The target is a pyridoxamine 5'-phosphate oxidase family protein from Amycolatopsis. Its binding site is formed mostly by beta strands, where a largely hydrophobic surface lies beside a cluster of charged side chains.

Target sequence: MKPHRPRELTREEALRCLASVRVGRLVYTHQALPAIRPVHHVVDDGEVLIRGHAGSALLPALDTVVAYEADSVSGDDRIGWSVTVTGVARRLDGTDLGERLRQWANGDAGYVIWIHPELVTGFGAAEENGTA

Starting sequence of the 65-residue helical minibinder: MTKEELLELFKYKRNKHLIKAAVPVIKLNMNSPKVSEEVRKKYKETLEEIKKFFKKYYGEDDLDF

All structures and outcomes described here are computed predictions, and none has been tested by experiment. Residues belong to the binder unless identified as the target's.

In the starting design, helix 2 runs across the site. H17 hydrogen bonds to target E69 and D71, L18 rests against target R25, I36 and E69, and V25 covers target Y28, V66 and A67. L28 and N29 meet target V65, with N29 hydrogen bonding to its backbone. I26 and the helix 1 residue L6 touch target P34. From helix 3, Y43 hydrogen bonds to target T29, and T46 to the backbone of target A32. This design is the first reference, meaning the best design so far, from which each new one is made and against which it is judged.

The first design, K3->M + L6->E + A22->K + Y43->R, is expected to be a much weaker binder. It cannot be placed reliably on the target, so only the old contacts offer clues. The mutations put charges at positions 6 and 22, near the nonpolar target P34, and remove the tyrosine that bonds to target T29. Burying unpaired charges is costly and may explain the result.

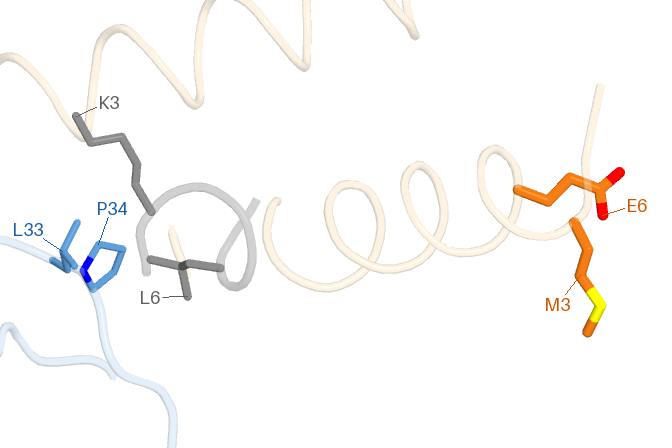
L6->E and K3->M are overlaid on the reference pose near target L33 and P34, with old side chains in gray, new ones in orange and target residues in blue. In every panel, a dashed line is a polar contact in that particular model; only those that persist from model to model count as bonds in the text.

E49->N, in helix 3, gives a better predicted binder and becomes the reference. Neither side chain has a lasting contact with the target. Elsewhere, L9 gains contact with target P34 while V25 loses contact with target Y28, an exchange that does not clearly explain the improvement.

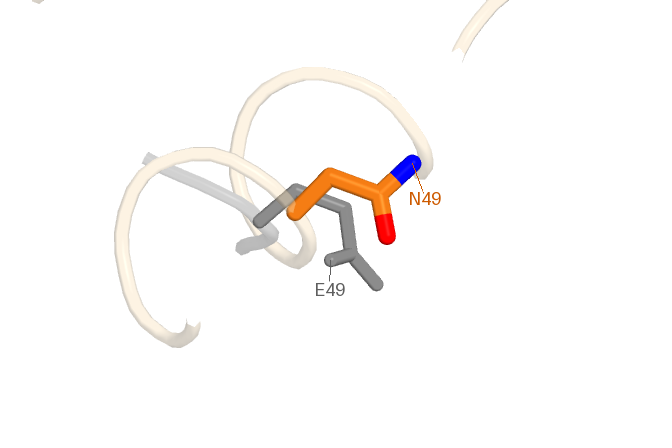
E49->N is shown, with no target residue near enough to draw.

With A22->V + P24->A + F53->L + E60->G, the design is expected to be a stronger binder, and all four mutations are carried forward. Only position 22, in helix 2, contacts the target. Alanine merely grazes target V27 and P34, whereas valine fits against target V27, P34 and I36, plausibly filling hydrophobic space. M1 also settles on target P34 and I36 and forms a main-chain hydrogen bond with that proline, which L6 and L9 leave. Valine is a likely contributor, although its effect is not isolated.

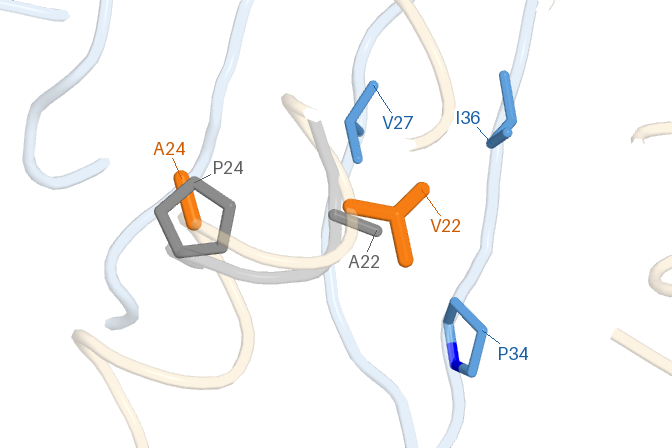
A22->V and P24->A are shown with target V27, P34 and I36.

R14->E + V25->I + Y43->Q + T46->W is a poorer predicted binder than the reference. Isoleucine extends the contacts of position 25 to target V27 and V65, and tryptophan lies on target L33 and P34. However, positions 43 and 46 give up their hydrogen bonds, H17 loses target E69, and N29 switches its bond from the target V65 backbone to target T29. The added packing seems not to repay the disturbed polar contacts.

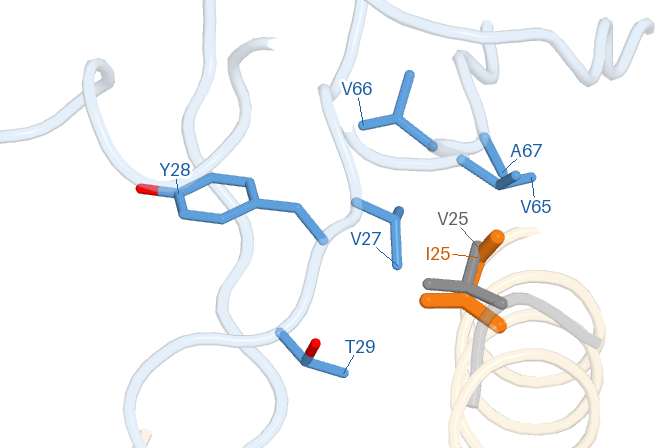
V25->I is shown among target V27, Y28, T29, V65, V66 and A67.

Next, R14->M + V22->R + V25->L + I26->F, all in helix 2, yields a far poorer predicted binder. No dependable bound arrangement emerges. Arginine brings a long, charged side chain to the hydrophobic spot held by V22, while leucine and phenylalanine add bulk nearby. Either charge or crowding could keep the helix from seating.

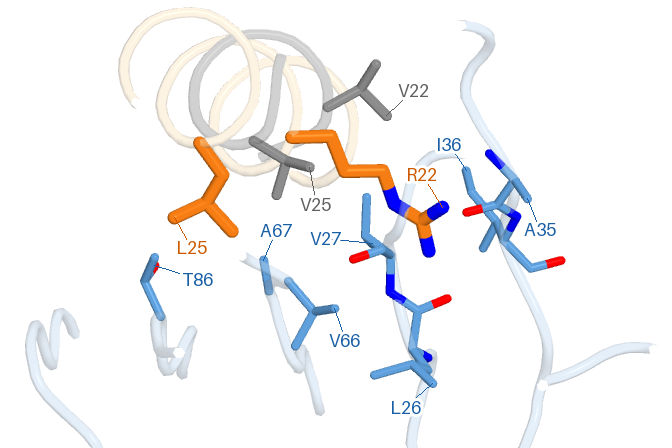
V22->R and V25->L are overlaid on the reference pose, near target residues including V27, I36, V66 and A67.

The design M1->Q + L28->A + V39->A + Y43->R is expected to be a much weaker binder. Glutamine keeps neither the main-chain bond of M1 nor its packing against target P34 and I36. R43 still lies against target T29 and A32 but lacks the tyrosine's hydrogen bond, and H17 and T46 lose theirs too. Both alanines keep roughly the old contacts, which suggests that positions 1 and 43 matter more here.

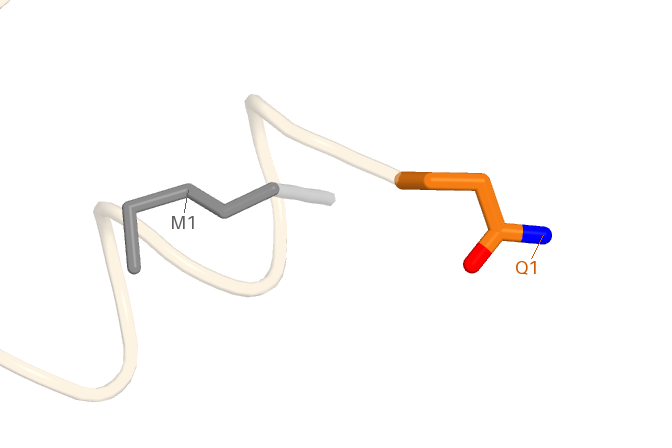
M1->Q is shown with the old binder overlaid on the new pose and no target residue close enough to draw.

Combining L6->I + H17->P + V39->D + D61->E produces a better predicted binder, which becomes the reference. In helix 2, proline gives up the histidine's bond to target E69 and rests on target S82. Nearby, R14 forms a salt bridge with target D71, despite approaching the like-charged target R25, and N15 hydrogen bonds to that target arginine. D39 sits more closely on target A32, I6 brushes target P34, and E61 makes no lasting contact. The new polar pairings may outweigh the losses, which include the T46 hydrogen bond, but no single mutation can be credited.

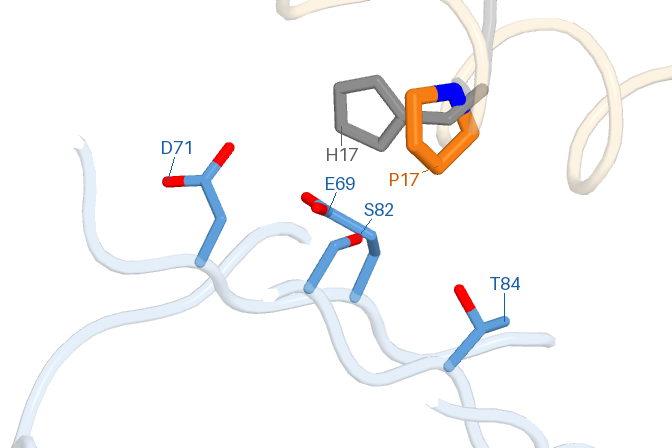
H17->P is shown with target E69, D71, S82 and T84.

I6->V + R14->E + L18->Y + V25->L is expected to be a far weaker binder. Its position on the target is uncertain. Glutamate would turn the attraction between R14 and target D71 into repulsion, and the larger side chains at 18 and 25 may overfill places where helix 2 already meets the strands.

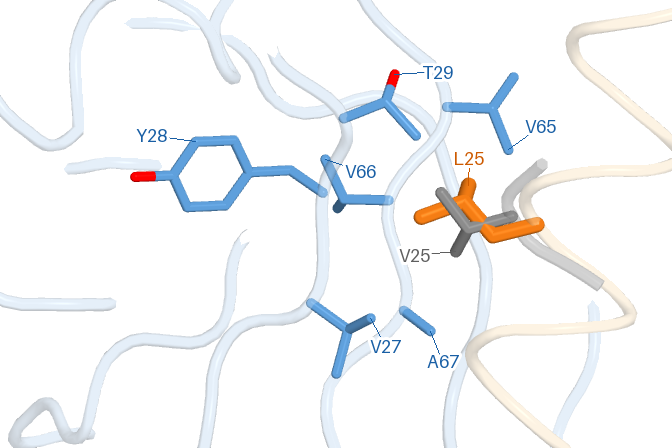
V25->L is shown with target V27, Y28, T29, V65, V66 and A67.

The single mutation N29->H leaves predicted binding about the same, so the reference keeps asparagine. Histidine preserves the hydrogen bond to the target V65 backbone while shifting its packing to target T29. Both side chains can donate a hydrogen bond, which probably accounts for the tolerance.

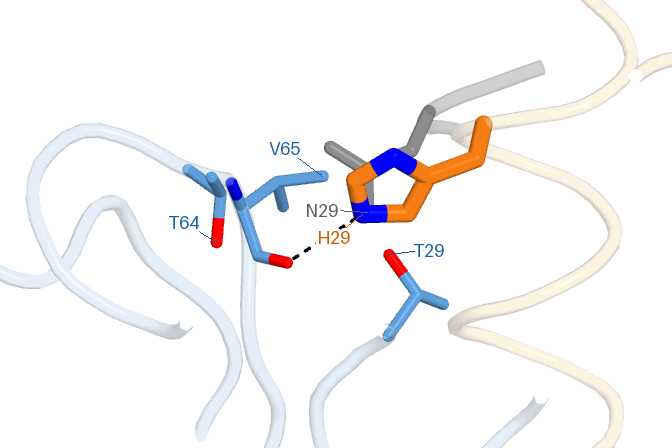
N29->H is shown beside target T29, T64 and V65.

M1->A + R14->E + P17->D + N29->Y makes a much poorer predicted binder, with no reliable placement. Alanine is short for the surface that M1 covers, and tyrosine is probably too long to reproduce the bond made by N29. The two new acidic residues may also be repelled by target E69 and D71.

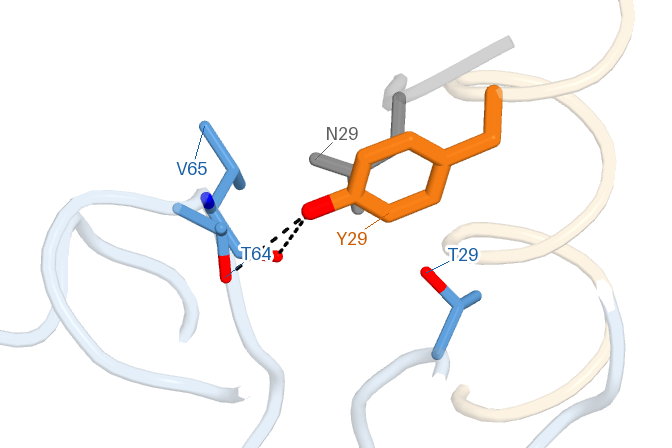
N29->Y is shown beside target T29, T64 and V65.

With L9->T + R14->Y + L18->I + V22->I, a much weaker binder is expected. I22 retains the valine's partners, but positions 1, 9 and 18 all lose contact with target I36. The salt bridge at position 14 disappears, as does the bond from N15 to target R25. Uncovering target I36 and loosening the hold on the charged cluster could both contribute.

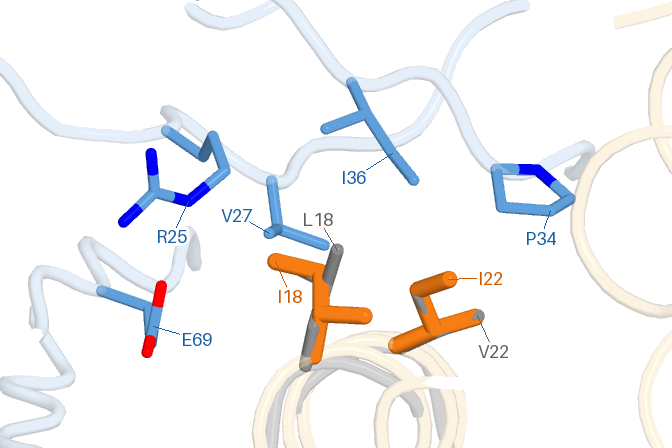
V22->I and L18->I are shown with target R25, V27, P34, I36 and E69.

The combination M1->A + L18->Q + V22->L + V25->P is a far poorer predicted binder. Q18 gains hydrogen bonds to target E69 and D71, but R14 and N15 lose their polar pairings. A1 lets go of the target, and L22 keeps only target I36 of the valine's partners. Proline at 25, well within helix 2, may also strain the helix because it lacks a backbone amide hydrogen.

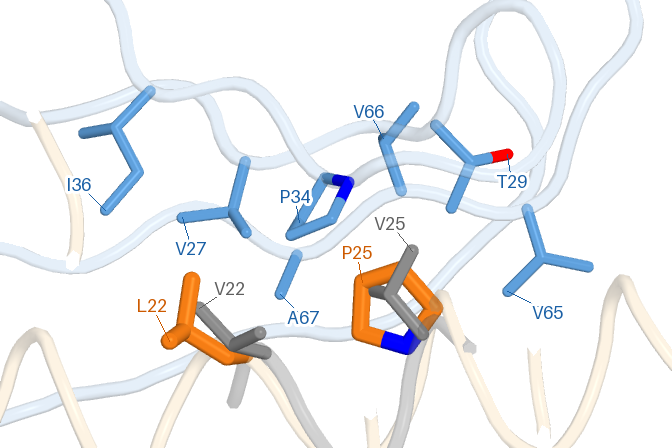
V25->P and V22->L are shown with target residues including V27, P34, I36, V66 and A67.

For M1->F + N15->S + P17->L + D39->N, the prediction is a much weaker binder. The complex is too uncertain to reveal new contacts. Rigid phenylalanine may fit target P34 and I36 less well than flexible methionine, and serine may be too short to reach target R25, but the cause remains unresolved.

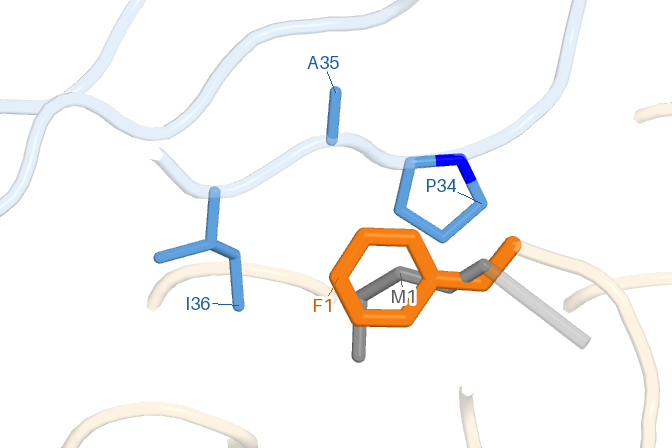
M1->F is shown near target P34, A35 and I36.

K13->P is neither a better nor a poorer predicted binder, and the reference stands. Neither residue holds a contact with the target, although neighbouring R14 now touches target I79. Proline is often tolerated near the start of a helix, as it appears to be here in helix 2.

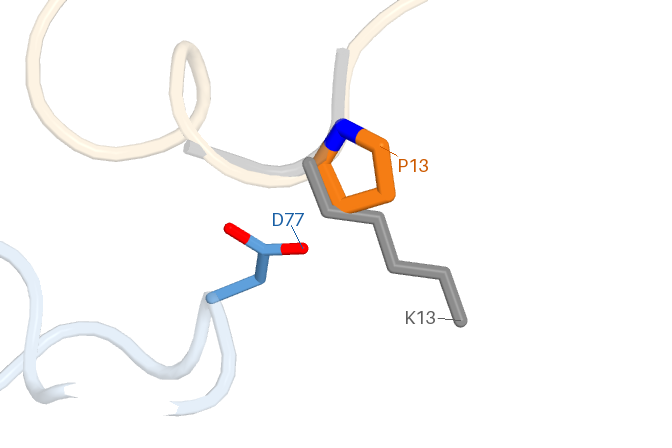
K13->P is shown with target D77.

The design R14->Y + P17->L + V22->A + D39->P is expected to be a far weaker binder. Y14 hydrogen bonds to target R25, E69 and D71, and both it and L17 reach target F123. Yet the binder shifts, A22 only skims target V27 and P34, and M1 loses its packing and main-chain bond. Extensive new polar contacts apparently cannot make up for a loosened hydrophobic centre.

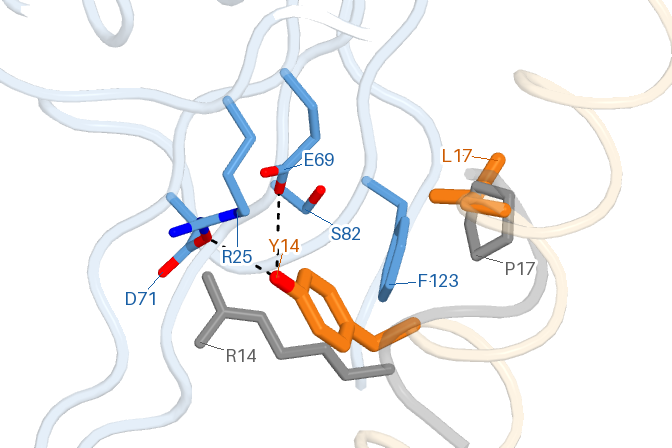
R14->Y and P17->L are shown with target R25, E69, D71, S82 and F123, with the old binder overlaid on the new pose.

M1->L + V22->L + L28->W + N29->V results in a much poorer predicted binder. L1 reproduces the methionine's contacts, and W28 still lies on target V65. However, V29 has no side-chain donor for the target V65 backbone, and both L22 and L9 lose target I36. These losses are the likelier explanation.

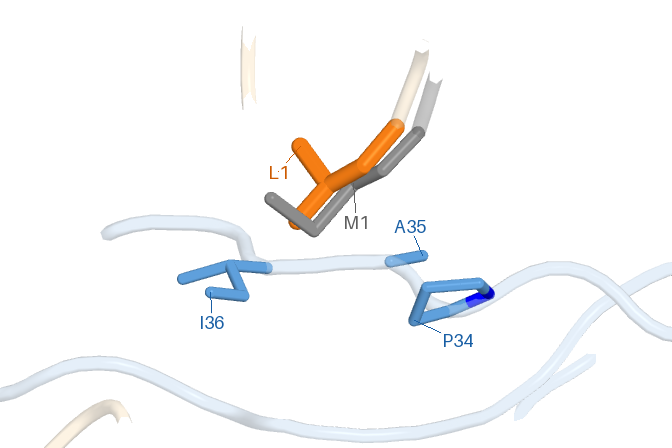
M1->L is shown near target P34, A35 and I36.

The best design overall carries L6->I + H17->P + A22->V + P24->A + V39->D + E49->N + F53->L + E60->G + D61->E. It is expected to be a much stronger binder than the starting design, and its interface is predicted with confidence.

Final sequence: MTKEEILELFKYKRNKPLIKAVVAVIKLNMNSPKVSEEDRKKYKETLENIKKLFKKYYGGEDLDF

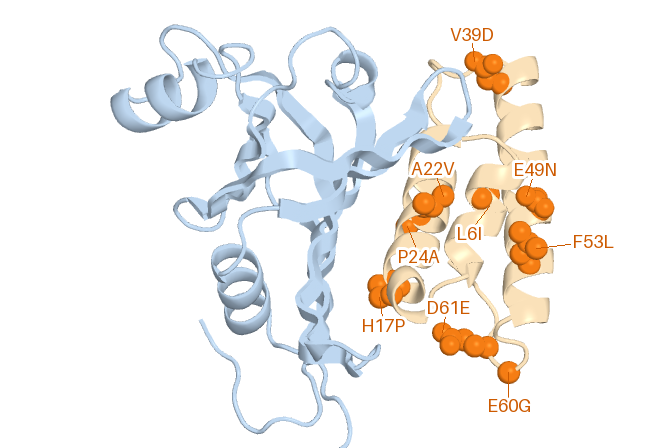
The whole final complex is shown with the target in pale blue, the binder in pale orange and side chains that differ from the start as orange spheres.

Against this target, the predictions favor a helix with modestly sized hydrophobic side chains, L18, V22, V25, I26 and L28, covering the surface around target V27, P34, I36 and V65 to A67. L9 helps cover target I36, as does M1, whose main-chain bond to target P34 is seen with methionine or leucine. Around this centre they favor a compact hydrogen bond donor at 29, asparagine or histidine, for the target V65 backbone, and tyrosine at 43 for target T29. At the charged cluster, the preferred arrangement pairs R14 with target D71 and N15 with target R25, with P17 on target S82.

Because most mutations come in groups, the cautions are inferences. The predictions disfavor charge or extra bulk at 22 and 25, a return to alanine at 22, proline at 25, a short or polar residue at 1, and glutamate at 14. They also weigh against giving up the hydrogen bonds at 29 and 43, or gaining polar contacts at the expense of packing around target P34 and I36.